User: A phenylalanine on a loop of the ribosomal silencing factor RsfS, from Actinomycetaceae, marks the site I'm interested in. How does this 89-residue minibinder sit against it?

Target: MELSDSTRQYLQVAVKAAQDKLSVNPVAILVGERTPFTDVFLVVSASSGRQVQAIANEVTDKVLEAGGRRPRVESGEELSWVLMDFGDFVVHVQLDEQREFYALERLWADCPILEL

Starting binder: MKVMEFIDIIQREIEELVRKGEVKVENVGPALNILLVLLVRWKSGEFSKEKVLEYLRSFIEELEKGDISEKEVEFLRELLKKVEEFLNQ

In silico complex, binder last:
């Protein structure tokens, strides 16, 4: 599977934005071989709901600034998991304990990790 | 019922079954990941109910080809039924 230059650029922007909000261990998983509707799951984590929200806001803002689209966003109560659907990639922002239980890199171990 | 309320219910069910040792998260969790994206696209109008069910069923069939238990198969098939019910509310 081949990833477009712009999608790679937006993912790099998203990772930087998450790290600026002190997220640790971002992982980008090439899921396109197993899903026909998106190419990448980017997983980032946070230690509190407030940090989850800050990361989600910053990722949205910086991807927009770089020329990307505004994502479709769903979030549950307590902000334990926020999904941001940018189309060609999806960002999962999770509380640390949610990230440990749903270690997406383990769940999707059959898929390659994208180096950003 | 809202998308994330439904997702939270399924997530807690998975957590409970994993805690009991009845399913492994790696064998059922990917279906939850896919489902969340599918429901986001259904809510936005990009995917019809039929498209959501088609994609989910196909993905579950792929999971069932792997080394998964009867309890895990049962969970995945029940999940498909629950999603259909959710979409028809």
């Amino acid at each position: 599977m081949e990833l477009s230059d712009s999608t790679r650029q937006y993912l790099q922007v998203a990772v930087k934005a998450a790290q600026d909000k002190l997220s640790v261990n971002p992982v980008a998983i090439l899921v396109g071989e197993r899903t026909p509707f998106t190419d990448v799951f980017l997983v980032v984590s946070a230690s509190s709901g407030r940090q989850v929200q800050a990361i989600a806001n910053e990722v949205t803002d910086k991807v927009l600034e770089a020329g990307g689209r505004r994502p479709r966003v769903e979030s549950g109560e307590e902000l334990s998991w926020v999904l941001m659907d940018f189309g060609d990639f999806v960002v999962h922002v999770q509380l640390d304990e949610q990230r440990e239980f749903y270690a997406l890199e383990r769940l999707w171990a059959d898929c390659p990790i994208l180096e950003l | 019922m809202k998308v994330m309320e439904f997702i939270d219910i399924i997530q807690r069910e998975i957590e409970e079954l994993v805690r009991k040792g009845e399913v492994k998260v790696e064998n059922v969790g990917p279906a939850l990941n896919i489902l969340l994206v599918l429901l986001v696209r259904w809510k936005s109008g990009e995917f019809s109910k039929e498209k959501v069910l088609e994609y989910l069923r196909s993905f579950i069939e792929e999971l069932e080809k792997g080394d998964i238990s009867e309890k895990e198969v049962e969970f995945l098939r029940e999940l498909l039924k629950k999603v259909e019910e959710f979409l028809n509310q």

Expert: The binder's second helix lies across that residue, Phe37, and neighbouring hydrophobic target residues, including Leu83 and Trp108. Its first and third helices add contacts on either side. Everything I say about structure and binding comes from computed predictions, not measurements.

User: How's binding affected by Glu22Asp? This glutamate sits in a binder loop and makes no lasting contact with the target.

Expert: It isn't, really, in the predictions. Aspartate keeps the charge and also stays clear of the target. The starting design remains the parent, the one each new candidate is built on.

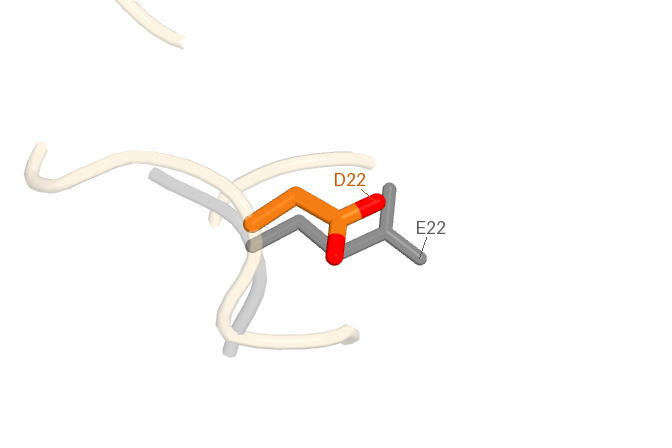
Glu22Asp, with the old side chain in gray and the new in orange; target residues, otherwise blue, are too distant to appear. Each close-up shows one of several predicted models, with close polar atoms joined by dashes; the text goes by what most predictions agree on, which may be fewer bonds.

User: Is the Glu78Asn variant predicted to be a stronger binder? Glu78 is in the binder's fourth helix, off the interface.

Expert: No, it's predicted to bind about as well. Asparagine doesn't engage the target either, so the parent stays.

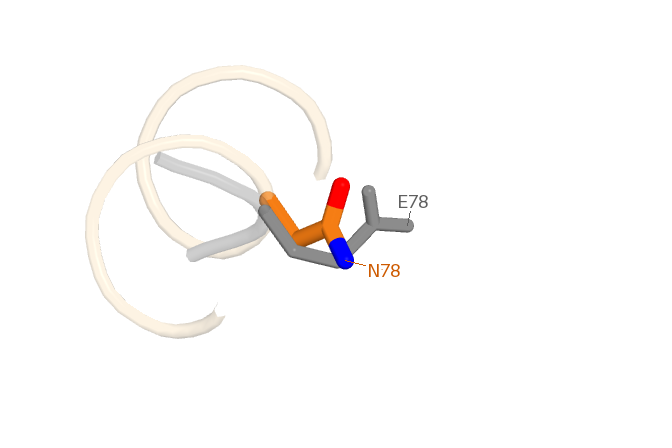
Glu78Asn, with no target residue near enough to draw.

User: Ile34, in the binder's second helix, rests against the target's Thr35, Phe37 and Trp108. Should Ile34Val be avoided?

Expert: No, it boosts predicted binding, and this candidate becomes the parent. Valine gives up Thr35 but keeps both aromatic partners. Being one carbon smaller, it may fit between them more comfortably.

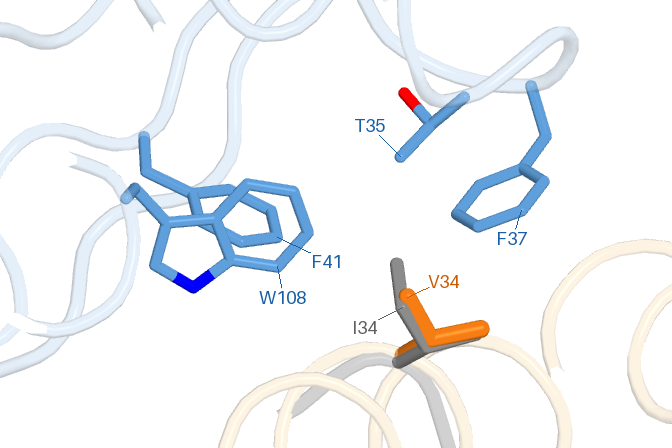
Ile34Val beside the target's Thr35, Phe37, Phe41 and Trp108.

User: Quick question: with Pro30Leu and Leu36Val together, is the binder predicted to bind better? Both are in its second helix, where the proline touches the target's Leu107 and Trp108, and the leucine touches Leu83.

Expert: No, it's predicted to bind far worse, so neither is kept. The new residues have the same partners, but binder Val25 loses target Leu107, and binder Glu26 loses its salt bridge to target Arg106. Replacing proline may shift the start of the helix, or valine may be too short; the pair doesn't separate these explanations.

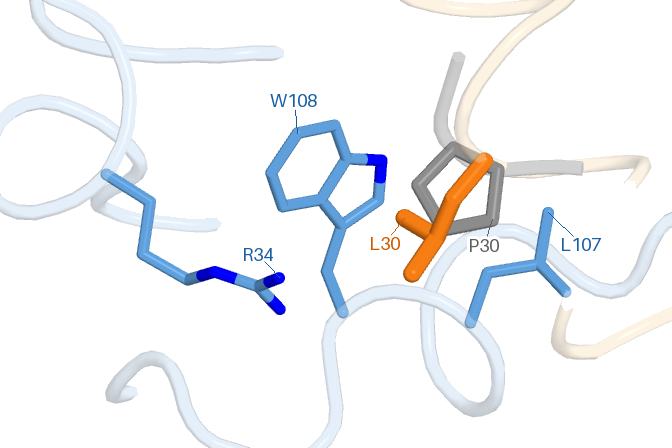
Pro30Leu with the target's Arg34, Leu107 and Trp108.

User: I was wondering whether Pro30Gln with Asn33Phe is expected to make this a weaker binder. The proline lies against the target's Leu107 and Trp108, and binder Asn33, a turn further along, hydrogen-bonds to that tryptophan.

Expert: Not weaker, just equivalent, as modelled, and the parent stands. Glutamine hydrogen-bonds to the target's Arg34 and Leu107 backbone, while phenylalanine reaches its Trp81, His92, Tyr102, Leu104 and Leu107. Losing the hydrogen bond to Trp108 may offset those gains.

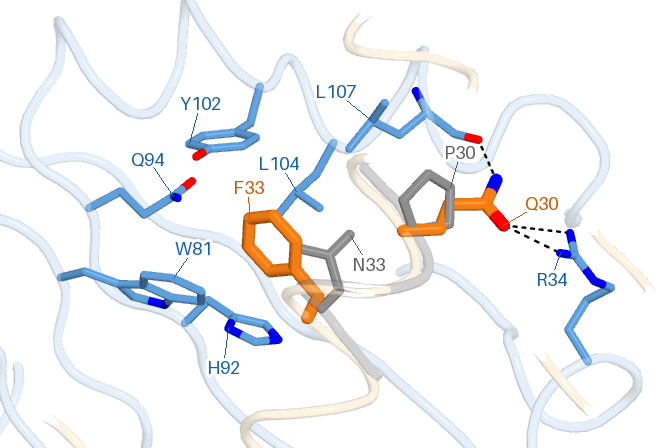
Pro30Gln and Asn33Phe among target residues including Arg34, Trp81, Tyr102 and Leu107.

User: How's binding affected by Leu38Tyr? This second-helix leucine leans on the target's Phe37.

Expert: Negatively, the predictions say, so leucine stays. Tyrosine still meets Phe37, but the binder's Phe47 and Tyr55 both lose touch with it. The larger ring probably crowds out its neighbours.

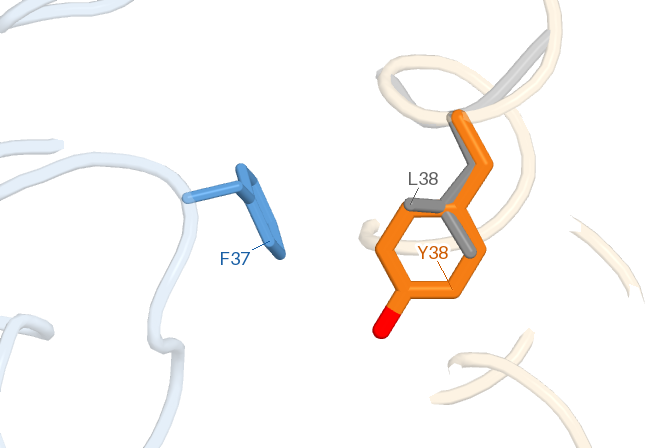
Leu38Tyr against the target's Phe37.

User: Is the variant with Asp8Glu and Asn33Thr modelled as a stronger binder? Asp8, in the binder's first helix, has no steady partner, while Asn33 has that hydrogen bond to target Trp108.

Expert: Yes, it's predicted to be stronger, and both mutations join the parent. Threonine keeps the hydrogen bond and adds packing against the target's Trp81 and Leu104; the glutamate only grazes its Gly76. Threonine's pairing of a hydroxyl with a methyl group plausibly suits this spot, though neither mutation is tested alone.

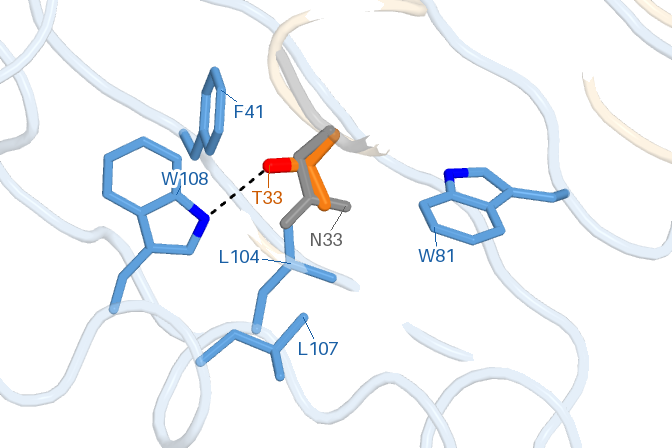
Asn33Thr near the target's Trp81, Leu104 and Trp108.

User: Should Thr33Phe with Val37Trp be avoided? The threonine touches the target's Trp81, Leu104 and Trp108, and binder Val37, in the same helix, nestles among the target's Phe37, Phe41 and Val90.

Expert: Yes, predicted binding drops, and the parent is unchanged. Phenylalanine spreads widely but forfeits threonine's hydrogen bond. Tryptophan meets the target's Phe37 and Thr38, leaving Phe41 and Val90, and the binder's Val34 and Arg41 lose hold of target Phe37. The combined bulk may push that loop away.

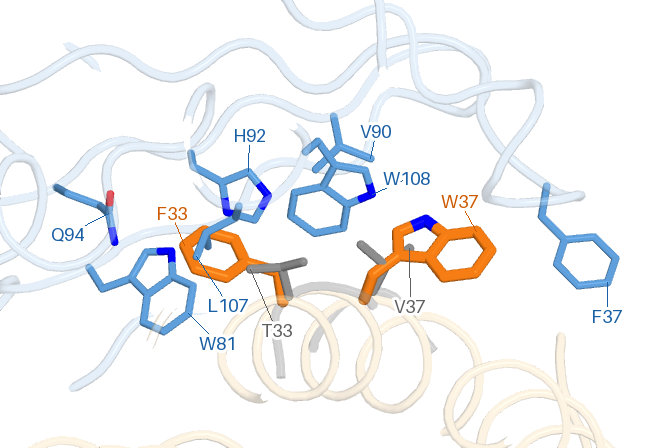
Thr33Phe and Val37Trp with target residues including Phe37, Trp81, Val90 and Trp108.

User: With Glu15Phe and Arg41Phe, is it predicted to bind better? The first-helix glutamate touches the target's Phe101. The second-helix arginine forms a salt bridge with target Asp85 and hydrogen-bonds to the backbone of target Phe37 and Gly87.

Expert: No, it's expected to bind far worse, and both are dropped. The candidate has no reliable predicted placement, so I can't describe new contacts. Phenylalanine cannot replace arginine's polar bonds, a likely cause, although Glu15Phe may contribute too.

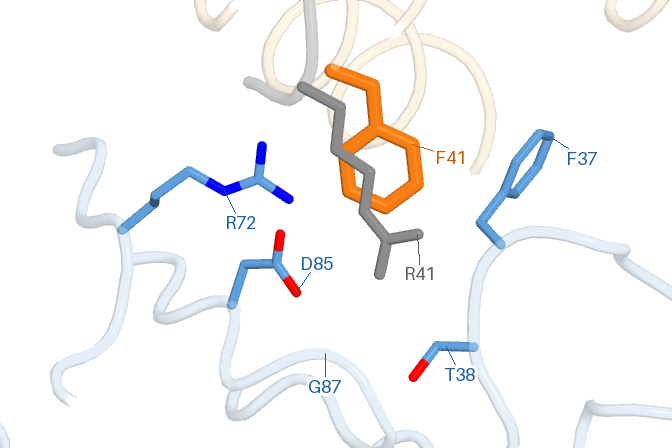
Arg41Phe with the target's Phe37, Arg72, Asp85 and Gly87.

User: Could you tell me if Ser44Gly weakens predicted binding? The serine, late in the second helix, hydrogen-bonds to the target's Arg72.

Expert: Predicted binding is no weaker, just equivalent. Glycine bonds to Arg72 through its backbone, which may make the side chain dispensable. The parent keeps serine.

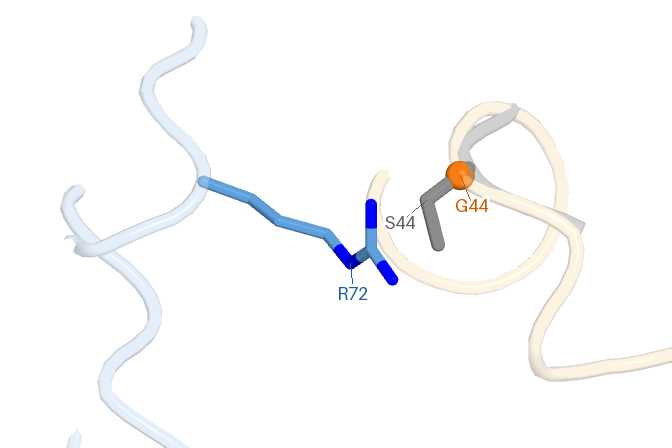
Ser44Gly next to the target's Arg72.

User: How's binding affected by Leu36Met plus Phe59Met? The leucine contacts the target's Leu83, and the third-helix phenylalanine its Arg34 and Trp108.

Expert: Positively, by prediction, making this the new parent. Binder Met36 spans the target's Leu83 and Trp81, while binder Met59 retains only Trp108. Methionine's flexible reach may fill the space over the target's strands better, but either mutation could be responsible.

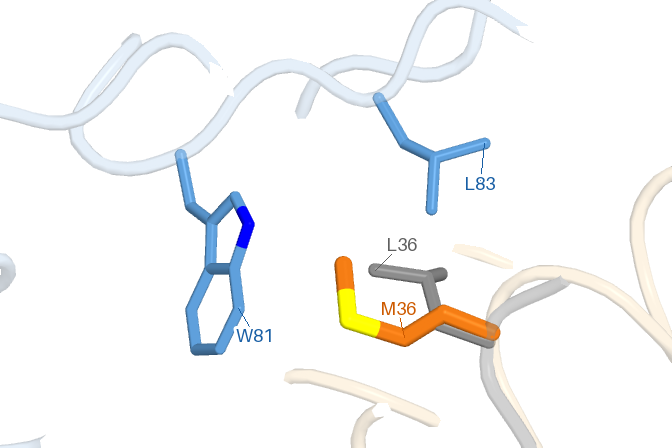
Leu36Met beside the target's Trp81 and Leu83.

User: Is the Gln11Ile variant expected to be a stronger binder? This first-helix glutamine lies on the target's Trp81 and hydrogen-bonds to its Gln98 and, through backbone, Tyr102.

Expert: No, it's modelled as binding about as well, so glutamine stays. Isoleucine packs against Trp81 and Tyr102, but the bond to Gln98 disappears, as does one from binder Glu15 to target Tyr102. Hydrophobic gains seem to balance polar losses.

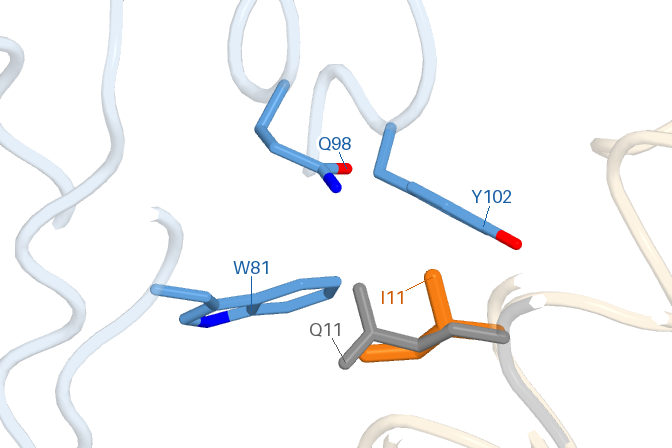
Gln11Ile with the target's Trp81, Gln98 and Tyr102.

User: Should Arg12Asn with Val37Phe be avoided? The first-helix arginine has no regular target contact, and the valine sits against the target's Phe37, Phe41 and Val90.

Expert: Yes, computed binding drops sharply, and neither is carried forward. Asparagine stays off the target, while phenylalanine trades the target's Phe41 for Thr38. Further away, binder Gln11 loses target Trp81 and Tyr102, and binder Val25 loses target Leu107. A ring in valine's place may lever the binder out of position, though that mutation isn't isolated.

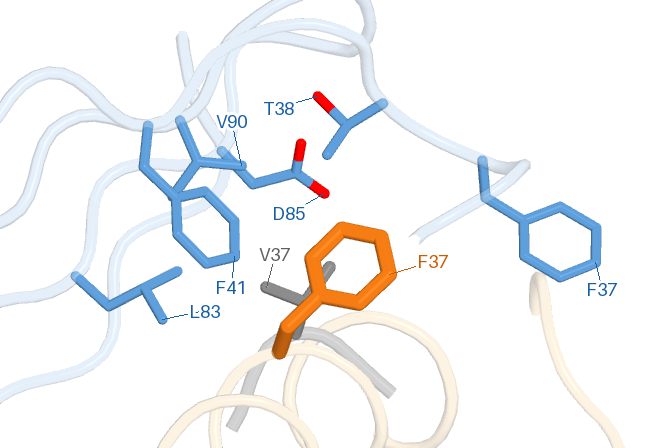
Val37Phe among the target's Phe37, Thr38, Phe41 and Val90.

User: Quick one: do Met36Phe and Glu62Tyr improve computed binding? The methionine covers the target's Trp81 and Leu83, and the third-helix glutamate pairs with its Arg34.

Expert: No, predicted binding stays about the same, as does the parent. Phenylalanine keeps both partners and adds target Glu74. Tyrosine replaces the salt bridge with hydrogen bonds to the target's Arg34 and Asp110. Both positions appear to have room for a ring, unless opposing effects cancel.

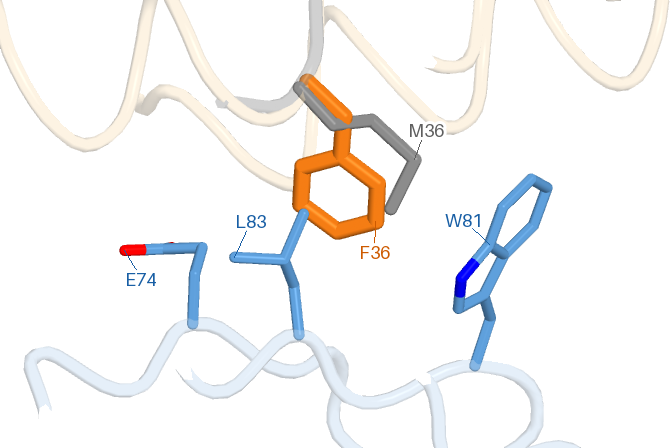
Met36Phe with the target's Glu74, Trp81 and Leu83.

User: I'm wondering whether Val25Ile with Tyr55Phe is expected to give a weaker binder. The valine, early in the second helix, touches the target's Tyr102 and Leu107; the third-helix tyrosine touches its Pro36 and Phe37.

Expert: Not weaker, just equivalent in the predictions, so neither is adopted. Both replacements keep those partners, suggesting that the added carbon and the missing hydroxyl matter little.

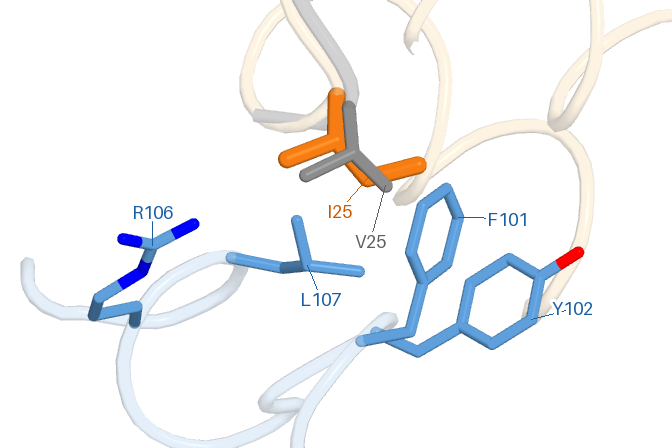
Val25Ile near the target's Phe101, Tyr102, Arg106 and Leu107.

User: How's binding affected by Lys43Asn? This second-helix lysine forms a salt bridge with the target's Glu74.

Expert: Hardly at all, as computed. Asparagine hydrogen-bonds to Glu74 instead, apparently an adequate substitute. The parent retains lysine.

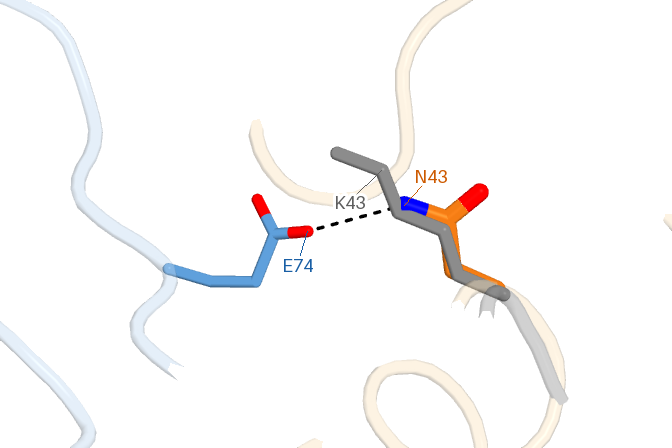
Lys43Asn beside the target's Glu74.

User: Is the Lys43Arg variant modelled as a stronger binder, given that lysine's pairing with target Glu74?

Expert: No, it's predicted to bind about as well, and lysine stays. Arginine only brushes Glu74, which suggests the salt bridge contributes little.

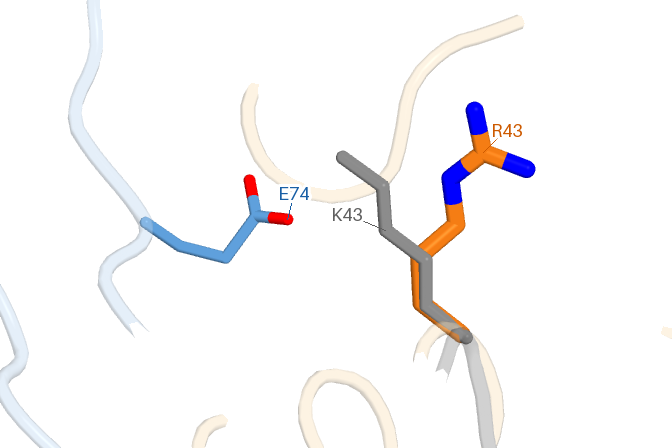
Lys43Arg beside the target's Glu74.

User: Which design comes out best overall?

Expert: The parent carrying Asp8Glu, Asn33Thr, Ile34Val, Leu36Met and Phe59Met. It's predicted to bind far better than the start, with a confidently modelled interface.

Its sequence: MKVMEFIEIIQREIEELVRKGEVKVENVGPALTVLMVLLVRWKSGEFSKEKVLEYLRSMIEELEKGDISEKEVEFLRELLKKVEEFLNQ

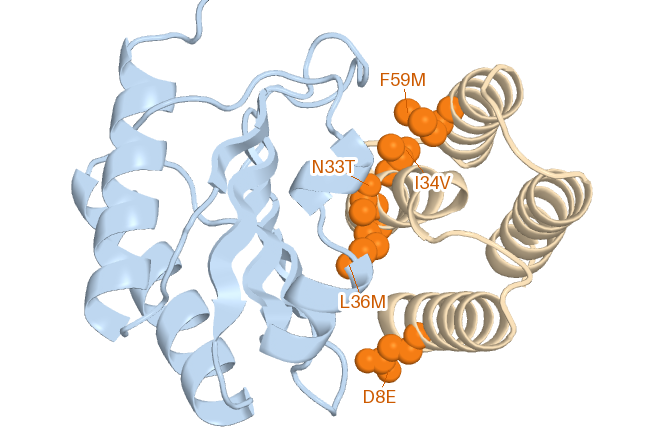
The whole final complex, with the target pale blue, the binder pale orange and the mutated side chains as orange spheres.

User: So what does this target want from a binder?

Expert: The predictions favor a second helix with compact side chains at its centre: valine at binder position 34, between the target's Phe37 and Trp108, and valine at 37, against its Phe41 and Val90. Binder Leu38 leaves room for Phe47 and Tyr55 to join it around the target's Phe37.

They also favor a small hydrogen-bonding residue at binder position 33, a long hydrophobic one at 36 reaching the target's Trp81 and Leu83, and arginine at 41 facing its Asp85. These preferences, like the one at position 37, come from paired mutations and are less certain.

Avoid tyrosine at binder position 38, and be wary of aromatic rings at 37, Pro30Leu with Leu36Val, and Glu15Phe with Arg41Phe. Binder positions 11, 22, 43, 44 and 78 tolerate the replacements tried without predicted gain. Extra contacts alone don't ensure better predicted binding; the favored side chains fit while leaving the main hydrophobic contacts and polar anchors in place.